The site on endoribonuclease YbeY posed a problem of mixed chemistry: exposed leucines and aromatic rings, spread over a helix and neighbouring strands, lay beside both acidic and basic side chains. A binder had to cover greasy and charged surfaces together.

Target sequence: MREIFINPGRYEINVAALERLVDGILTCEGAPSKLRIEITYTDDSYIKKLNSRYLGRNYPTDCMCFILPDEARNREIADIYISYDRAVEQAKTRKETLDFELAILTAHGVLHAVGYGDDKLIEEKQEDYANRFFSTRTP

Starting binder, a helical miniprotein of 72 residues: MSEIERLLMEFDEAVARGDEKEVERIALRLVYVMFKQGKMEQIDELLDYLEKNYPRIFLAAFVYLERLKREQ

Structure prediction before any mutation:
């Protein structure tokens, strides 16, 4: 059974809706049953800065994913970090709700966790999943 | 021989044959074993090596170490 842990930090996050989105993606993508998903929302992190320095320019500075062992439980953890500040900026730029932009970034991170790279396919899938599983509402 | 010594030999072998997937797996295992044994100086040496030679693996190892410290 897959475990999903969402750490909202100090932010107002619709944890239940994001959990449903994450579960939907993992199910549709056939993610391993042993994979644990941990998502943390943050404003900035030195890991995000290091990521852009060492992983190249195409990796989004607003989302990071690390696949780490969980030795005690003989499983893997997808340790995902999402920039809340970037979601706020993108919501203004794209004239979308903050909740929807957080869903887009969250889907992006989860798709990385199941093996997608940074290309047009991941961008199409994140939008499709957000529309399909995380409708805050009204068209 | 100790588990750390064995893992370091396996690490060197993986590096020599260019098996980066194995280099990462062994690096993360070394971080875990060294951390559980309190060998922080060895972790620092490993991290310094990874930063210079395998920057992506360095980032993963660093994040993993921070996680281990938090769970202690």
């Amino acid at each position: 059974m897959r475990e999903i842990f969402i750490n909202p930090g100090r932010y107002e996050i619709n944890v239940a809706a994001l959990e449903r989105l994450v579960d939907g993606i993992l199910t549709c993508e056939g993610a391993p049953s042993k994979l644990r998903i941990e998502i943390t929302y943050t404003d900035d992190s030195y890991i995000k800065k290091l990521n852009s320095r060492y992983l190249g320019r195409n990796y989004p500075t607003d989302c990071m994913c690390f696949i780490l062992p969980d030795e005690a439980r003989n499983r893997e953890i997808a340790d995902i970090y999402i920039s809340y500040d970037r979601a706020v900026e993108q919501a203004k730029t794209r004239k979308e709700t903050l909740d929807f932009e957080l869903a887009i970034l969250t889907a992006h991170g989860v798709l990385h966790a199941v093996g997608y790279g940074d290309d047009k396919l991941i961008e199409e899938k994140q939008e499709d999943y957000a529309n399909r599983f995380f409708s805050t509402r009204t068209p | 021989m100790s588990e750390i010594e064995r893992l370091l030999m396996e690490f060197d072998e993986a590096v020599a044959r260019g098996d980066e997937k194995e280099v990462e797996r062994i690096a993360l295992r070394l971080v875990y074993v060294m951390f559980k044994q309190g060998k922080m100086e060895q972790i620092d040496e490993l991290l310094d090596y990874l930063e210079k030679n395998y920057p992506r693996i360095f980032l993963a190892a660093f994040v993993y170490l921070e996680r281990l410290k938090r769970e202690q």

Every structure and every verdict on binding below was computed, and none was measured. Residues belong to the binder unless marked as the target's.

At the start, binder helix 4 laid P55, R56, L59, V63 and Y64 across target L50, Y54, L55, F66, L68 and P69, while R67 paired with target E38 and D79. From helix 2, L28 met target P69, and R29 and Y32 met target E71.

The first mutant, V63L with E66S and R67E, ranked far lower than the start. It could not be placed reliably, so there were no new contacts to read. V63 had touched target F66 and E66 had no regular partner. Reversing the charge of R67 beside two target acids was a plausible culprit, though not isolated here.

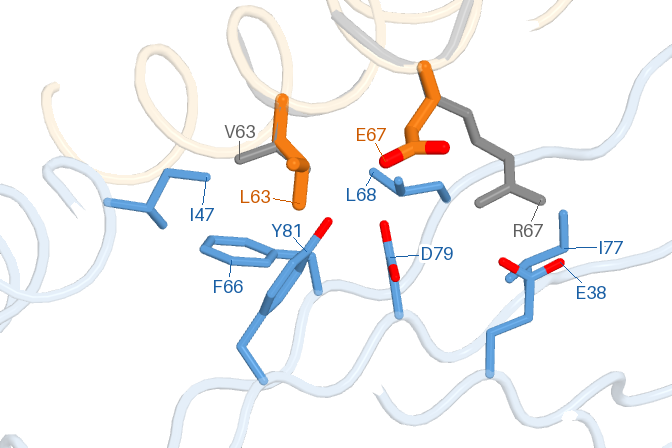
V63L and R67E overlaid on the earlier pose near target E38, F66 and D79, with old side chains gray, new ones orange and target residues blue. Only one of the repeated predictions is pictured each time, with dashes for its possible hydrogen bonds; the text goes by what most predictions agree on, which may be fewer bonds.

L28F, I57T and A60T together were predicted to weaken binding. F28 rested on target P69 as leucine had, position 57 stayed out of contact, and T60 only grazed target F66, I67 and L68. F62 even picked up target L50, so the contacts left the decline unexplained. The start remained the current lead.

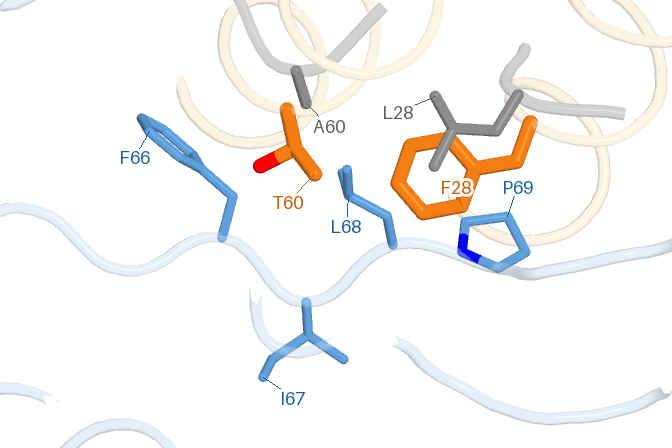
A60T and L28F beside target F66, I67, L68 and P69.

With D44E in helix 3 and F58G in helix 4, the modelled interface improved. Neither old residue had held the target, E44 did not either, and G58 merely brushed target Y54. However, F62 now lay against target L50 and Y54. Removing a bulky ring one turn away may have let it settle there. This mutant became the current lead.

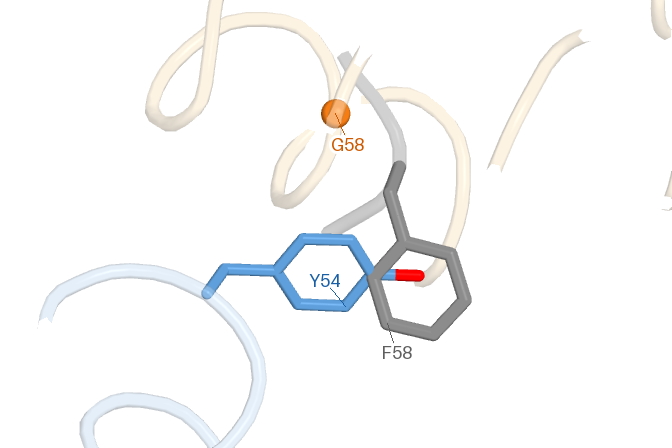
F58G next to target Y54.

R56F, A60T and F62H, all in helix 4, ranked higher and were carried forward. F56 pressed on target L55, which arginine had only skimmed, and T60 made firmer contact with target F66 than alanine had. H62 gave up target L50 but stayed against target Y54 and added a hydrogen bond to it. Together these gains apparently outweighed the loss of the salt bridge from R67 to target D79.

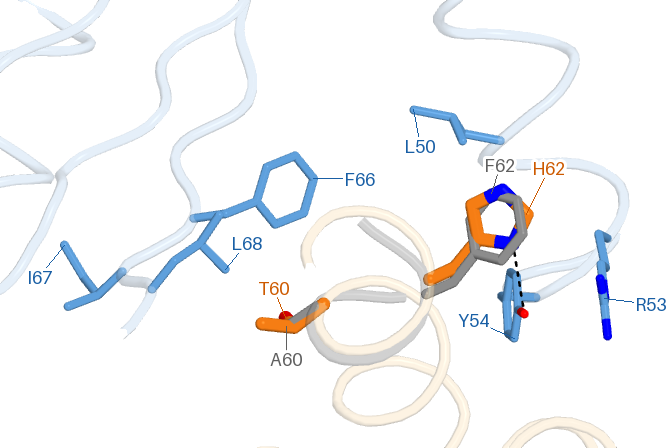
F62H and A60T with target L50, Y54 and F66.

L28F alone was predicted to diminish binding sharply. Both side chains sat on target P69, so no lost contact accounted for the drop. Perhaps the larger, stiffer ring fitted poorly over the proline.

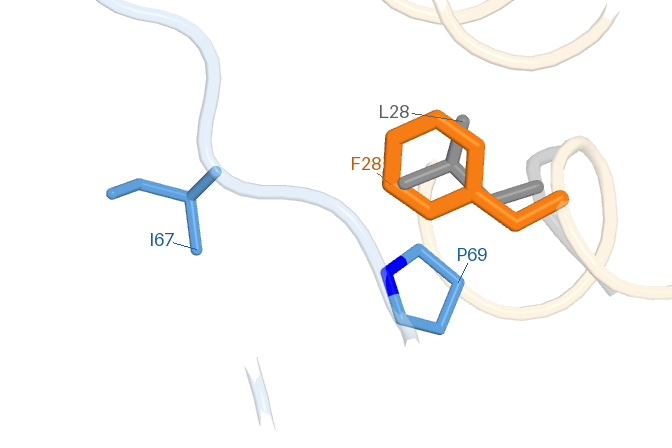
L28F near target I67 and P69.

The modelled interface deteriorated badly under F56A, Y64E and R70F, and no dependable pose emerged. The swaps removed the ring covering target L55, put an acid where tyrosine had covered target L68 and P69, and replaced an arginine loosely near target D79 and Y81. Lost nonpolar cover seemed a likely cause, but the three effects could not be separated.

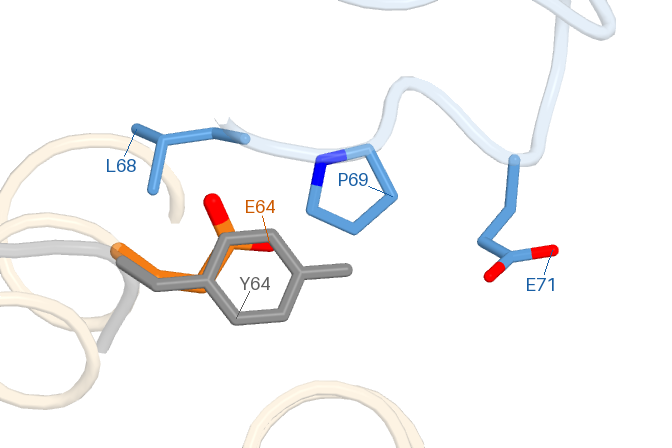
Y64E with target L68, P69 and E71.

Y32H was predicted to be harmless, with no clear gain, and was not kept. The smaller ring in helix 2 scarcely reached target E71, on which tyrosine had leaned, while E51 came to rest against target R53.

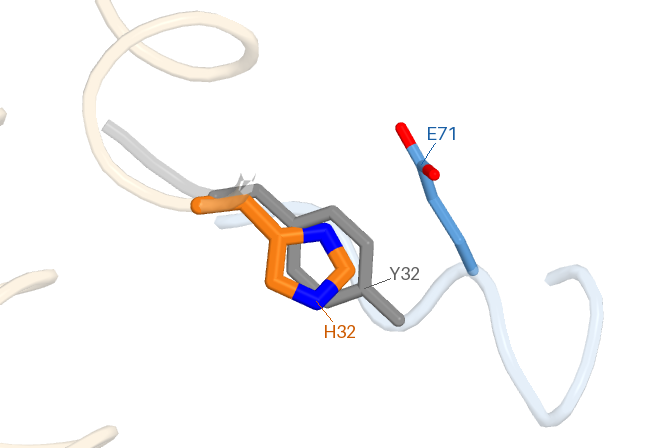
Y32H beside target E71.

Next came L47V, F56H and T60I, which ranked lower than the current lead. H56 left target L55 to hydrogen-bond with target Y54, and H62 lost its hold on that tyrosine, suggesting competition between the histidines. I60 touched target F66 only lightly despite being greasier than threonine. V47 remained peripheral, and a salt bridge that E44 had by then formed with target R53 disappeared.

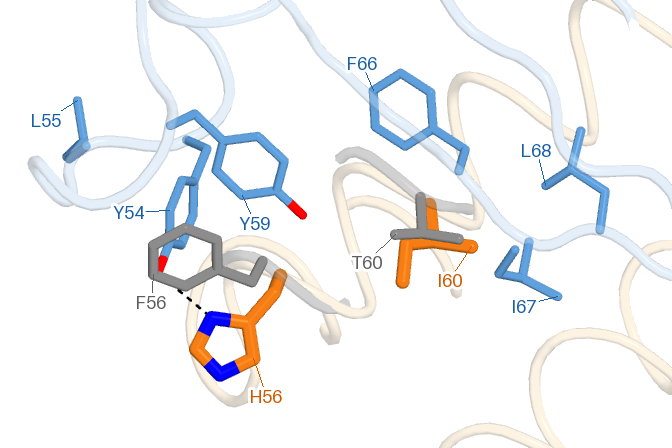
T60I and F56H among target Y54, L55 and F66.

Y32N left the ranking essentially unchanged, and tyrosine stayed. Like histidine, asparagine made only glancing contact with target E71, and E51 again met target R53. The two swaps suggested that the tyrosine's contact was dispensable or easily compensated.

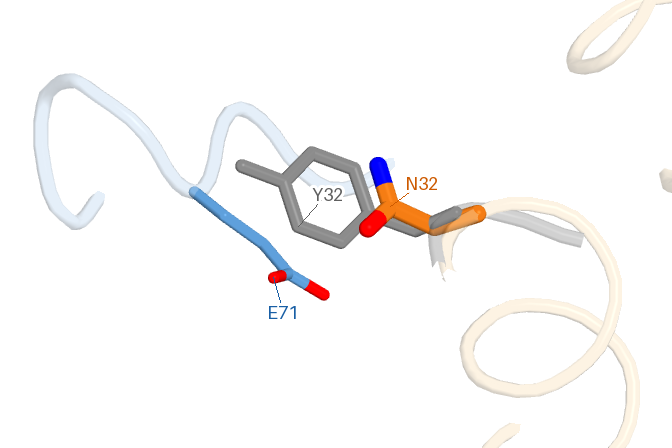
Y32N beside target E71.

On its own, R67E was predicted to be very harmful. Arginine had paired with target E38 and lain along target I77, despite the nearby positive charge of target R36. Glutamate lost both contacts and faced target E38 and D79 with a like charge. Repulsion was the natural reading, and it fitted the first mutant too.

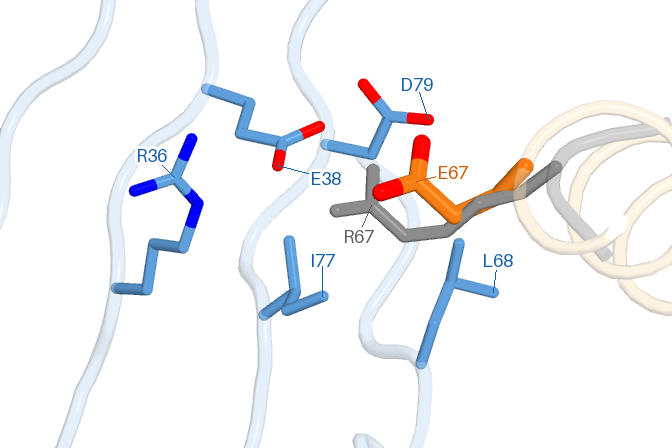
R67E amid target R36, E38, I77 and D79.

The combination of L28D, D48T and L59R ranked far lower. D28 still touched target P69, but T48 could not keep the aspartate's salt bridge to target R53. L59 had nestled among target L50, Y54, L55 and F66; arginine lost target L55 and hydrogen-bonded to target N51. That bond probably could not repay the cost of placing a charge in a greasy cluster.

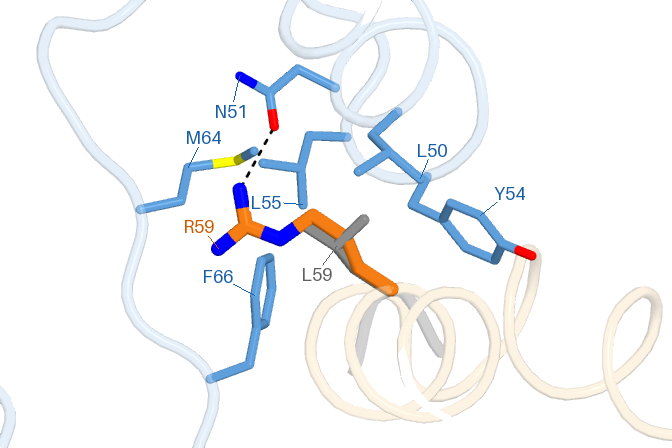
L59R with target L50, N51, Y54, L55 and F66.

L59N paired with V63I was predicted to weaken binding greatly. N59 bonded to the backbone of target L50 but, of leucine's packing partners, kept only target F66. I63 reached target L50 as well as F66. Elsewhere P55 gained target Y54, F56 slipped off target L55, and E44 parted from target R53. A polar residue at 59 again looked costly.

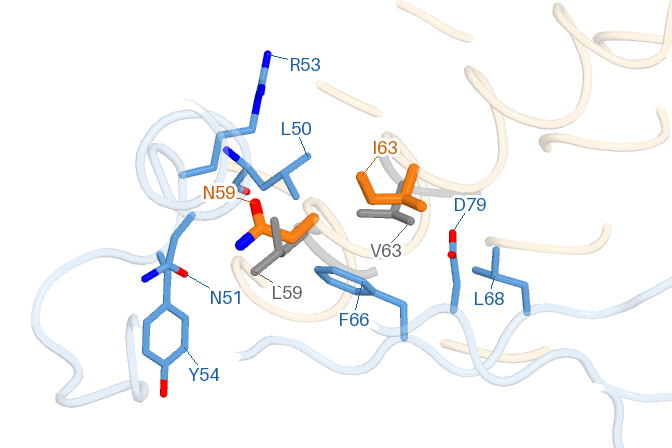
L59N and V63I near target L50, Y54 and F66.

E66N was predicted to boost binding and joined the current lead. The glutamate in helix 4 had lacked a stable partner, whereas asparagine lightly touched target Y46 and L50, and E51 settled against target R53. Such faint contacts explained little, although shedding a charge at the rim of a nonpolar patch may have helped.

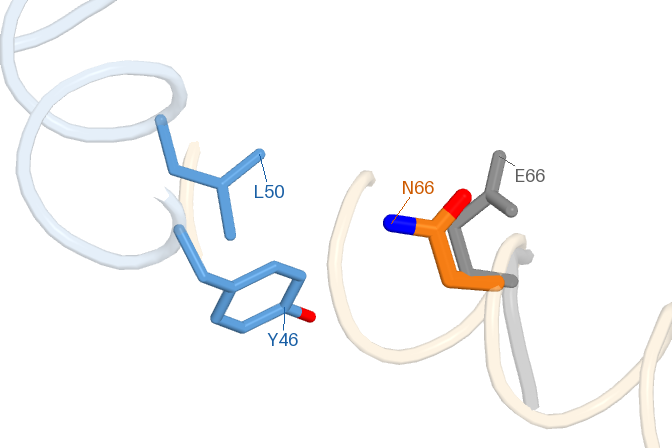
E66N by target Y46 and L50.

The L47W mutant ranked lower. Tryptophan, like leucine, only skirted target R53 and Y54, but E44, D48 and E51 all lost contacts with target R53. The bulky ring may have disturbed how helix 3 presented its acids. New contacts from P55 to target L55 and from F56 to target F66 evidently did not compensate.

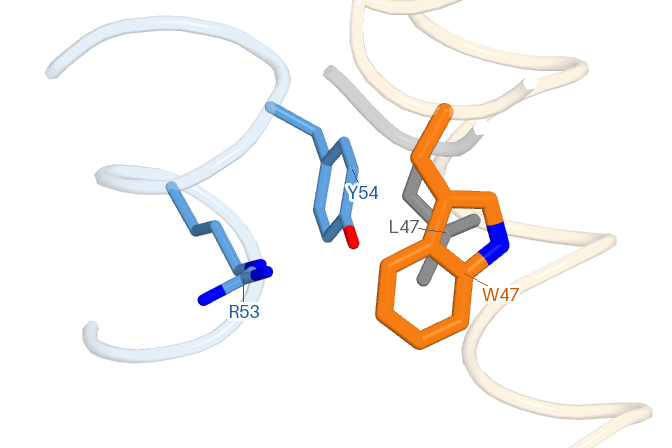
L47W alongside target R53 and Y54.

When L59N was combined with T60V, the modelled interface deteriorated severely. N59 touched target Y54 and F66, with a backbone hydrogen bond to the former, but abandoned target L50 and L55. V60 held target F66 more loosely than the similarly sized threonine. F56 also lost target L55, and the bridges from E44 and D48 to target R53 broke.

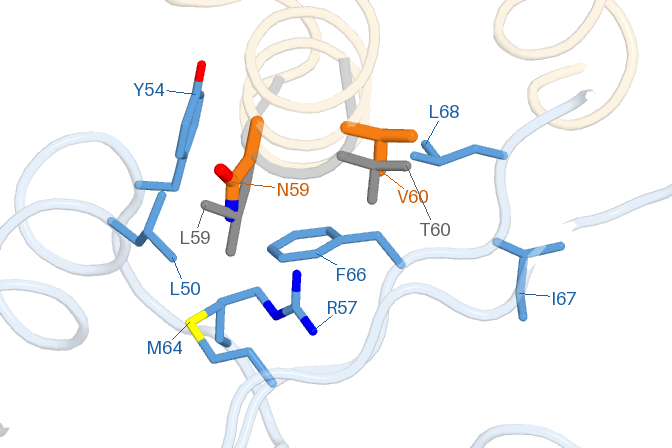
L59N and T60V with target L50, Y54 and F66.

L28F plus H62W ranked far below the current lead. W62 spread over target K49, L50 and R53, giving up histidine's packing and hydrogen bond with target Y54. F56 moved from target L55 to Y54, and D48 lost its salt bridge. Since L28F, still on target P69, had fared very poorly alone, tryptophan's share was uncertain.

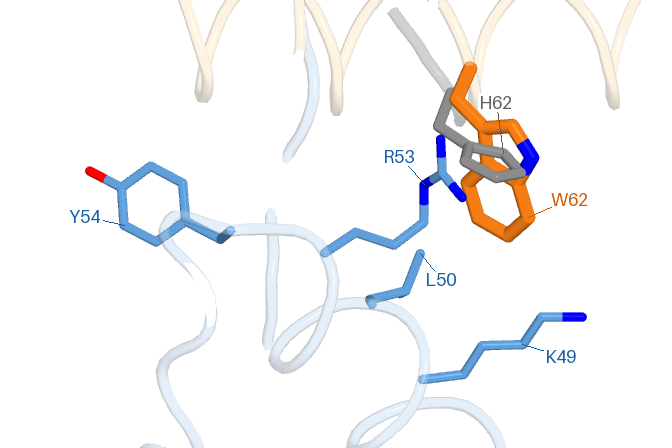
H62W among target K49, L50, R53 and Y54.

F56Y with L59S was predicted to diminish binding steeply. Y56 kept target L55 and added a hydrogen bond to target R57, but the small serine retained only target Y54. T60 came away from target F66, and E44 and D48 from target R53. An underfilled hydrophobic cluster was the likeliest explanation.

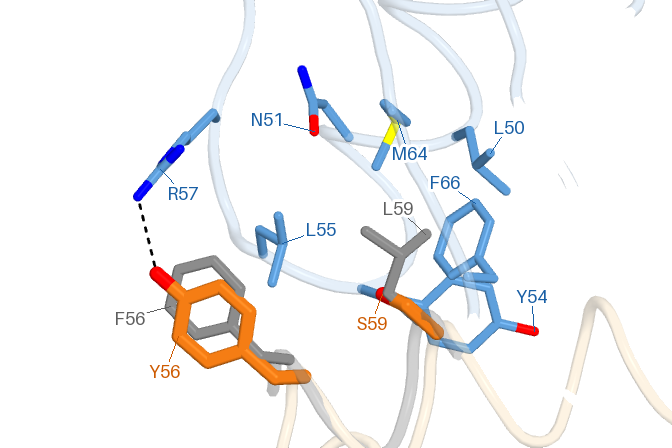
L59S and F56Y near target L50, Y54, L55, R57 and F66.

R29H and L47E were together predicted to be harmful. H29 replaced a salt bridge to target E71 with a hydrogen bond. E47 hardly touched target Y54 and formed no pair with target R53, which lost its bridges to E44 and D48, while H62 lost target L50. Either the lost charge at 29 or crowding of acids on helix 3 could have been responsible.

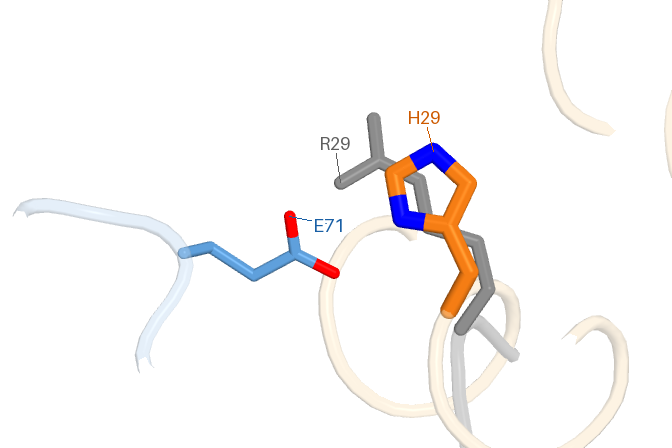
R29H opposite target E71.

The best design overall carried D44E, R56F, F58G, A60T, F62H and E66N. It ranked far higher than the start, and its interface was predicted with confidence.

Final sequence: MSEIERLLMEFDEAVARGDEKEVERIALRLVYVMFKQGKMEQIEELLDYLEKNYPFIGLTAHVYLNRLKREQ

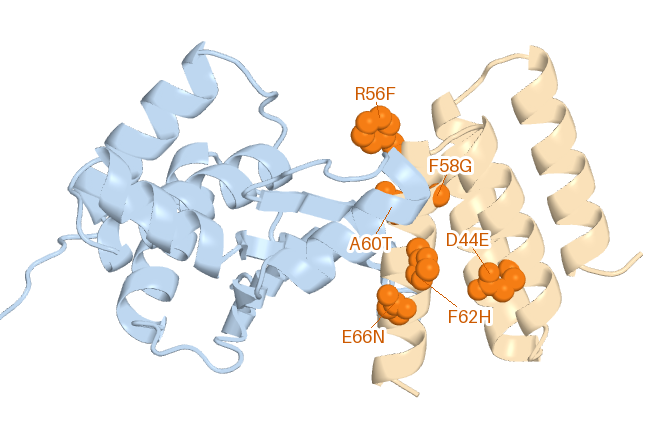
The final complex, with the target pale blue, the binder pale orange and side chains that differ from the start as orange spheres.

For this target, the predictions favored a hydrophobic centre on helix 4: leucine at 59 among target L50, Y54, L55 and F66, flanked by phenylalanine at 56, threonine at 60, valine at 63 and tyrosine at 64. Glycine at 58 and a histidine at 62 bonding to target Y54 belonged to the preferred arrangement, though all these positions were changed only in combinations. Around that centre they favored complementary charges, with arginines at 67 and 29 facing target E38 and E71 and acids at 44, 48 and 51 around target R53. Neutral asparagine suited 66, leucine suited 28, and 32 tolerated smaller polar residues. They argued against an acid at 67, bulky rings at 28 or 47, and polar or charged residues at 59, even those that gained a hydrogen bond.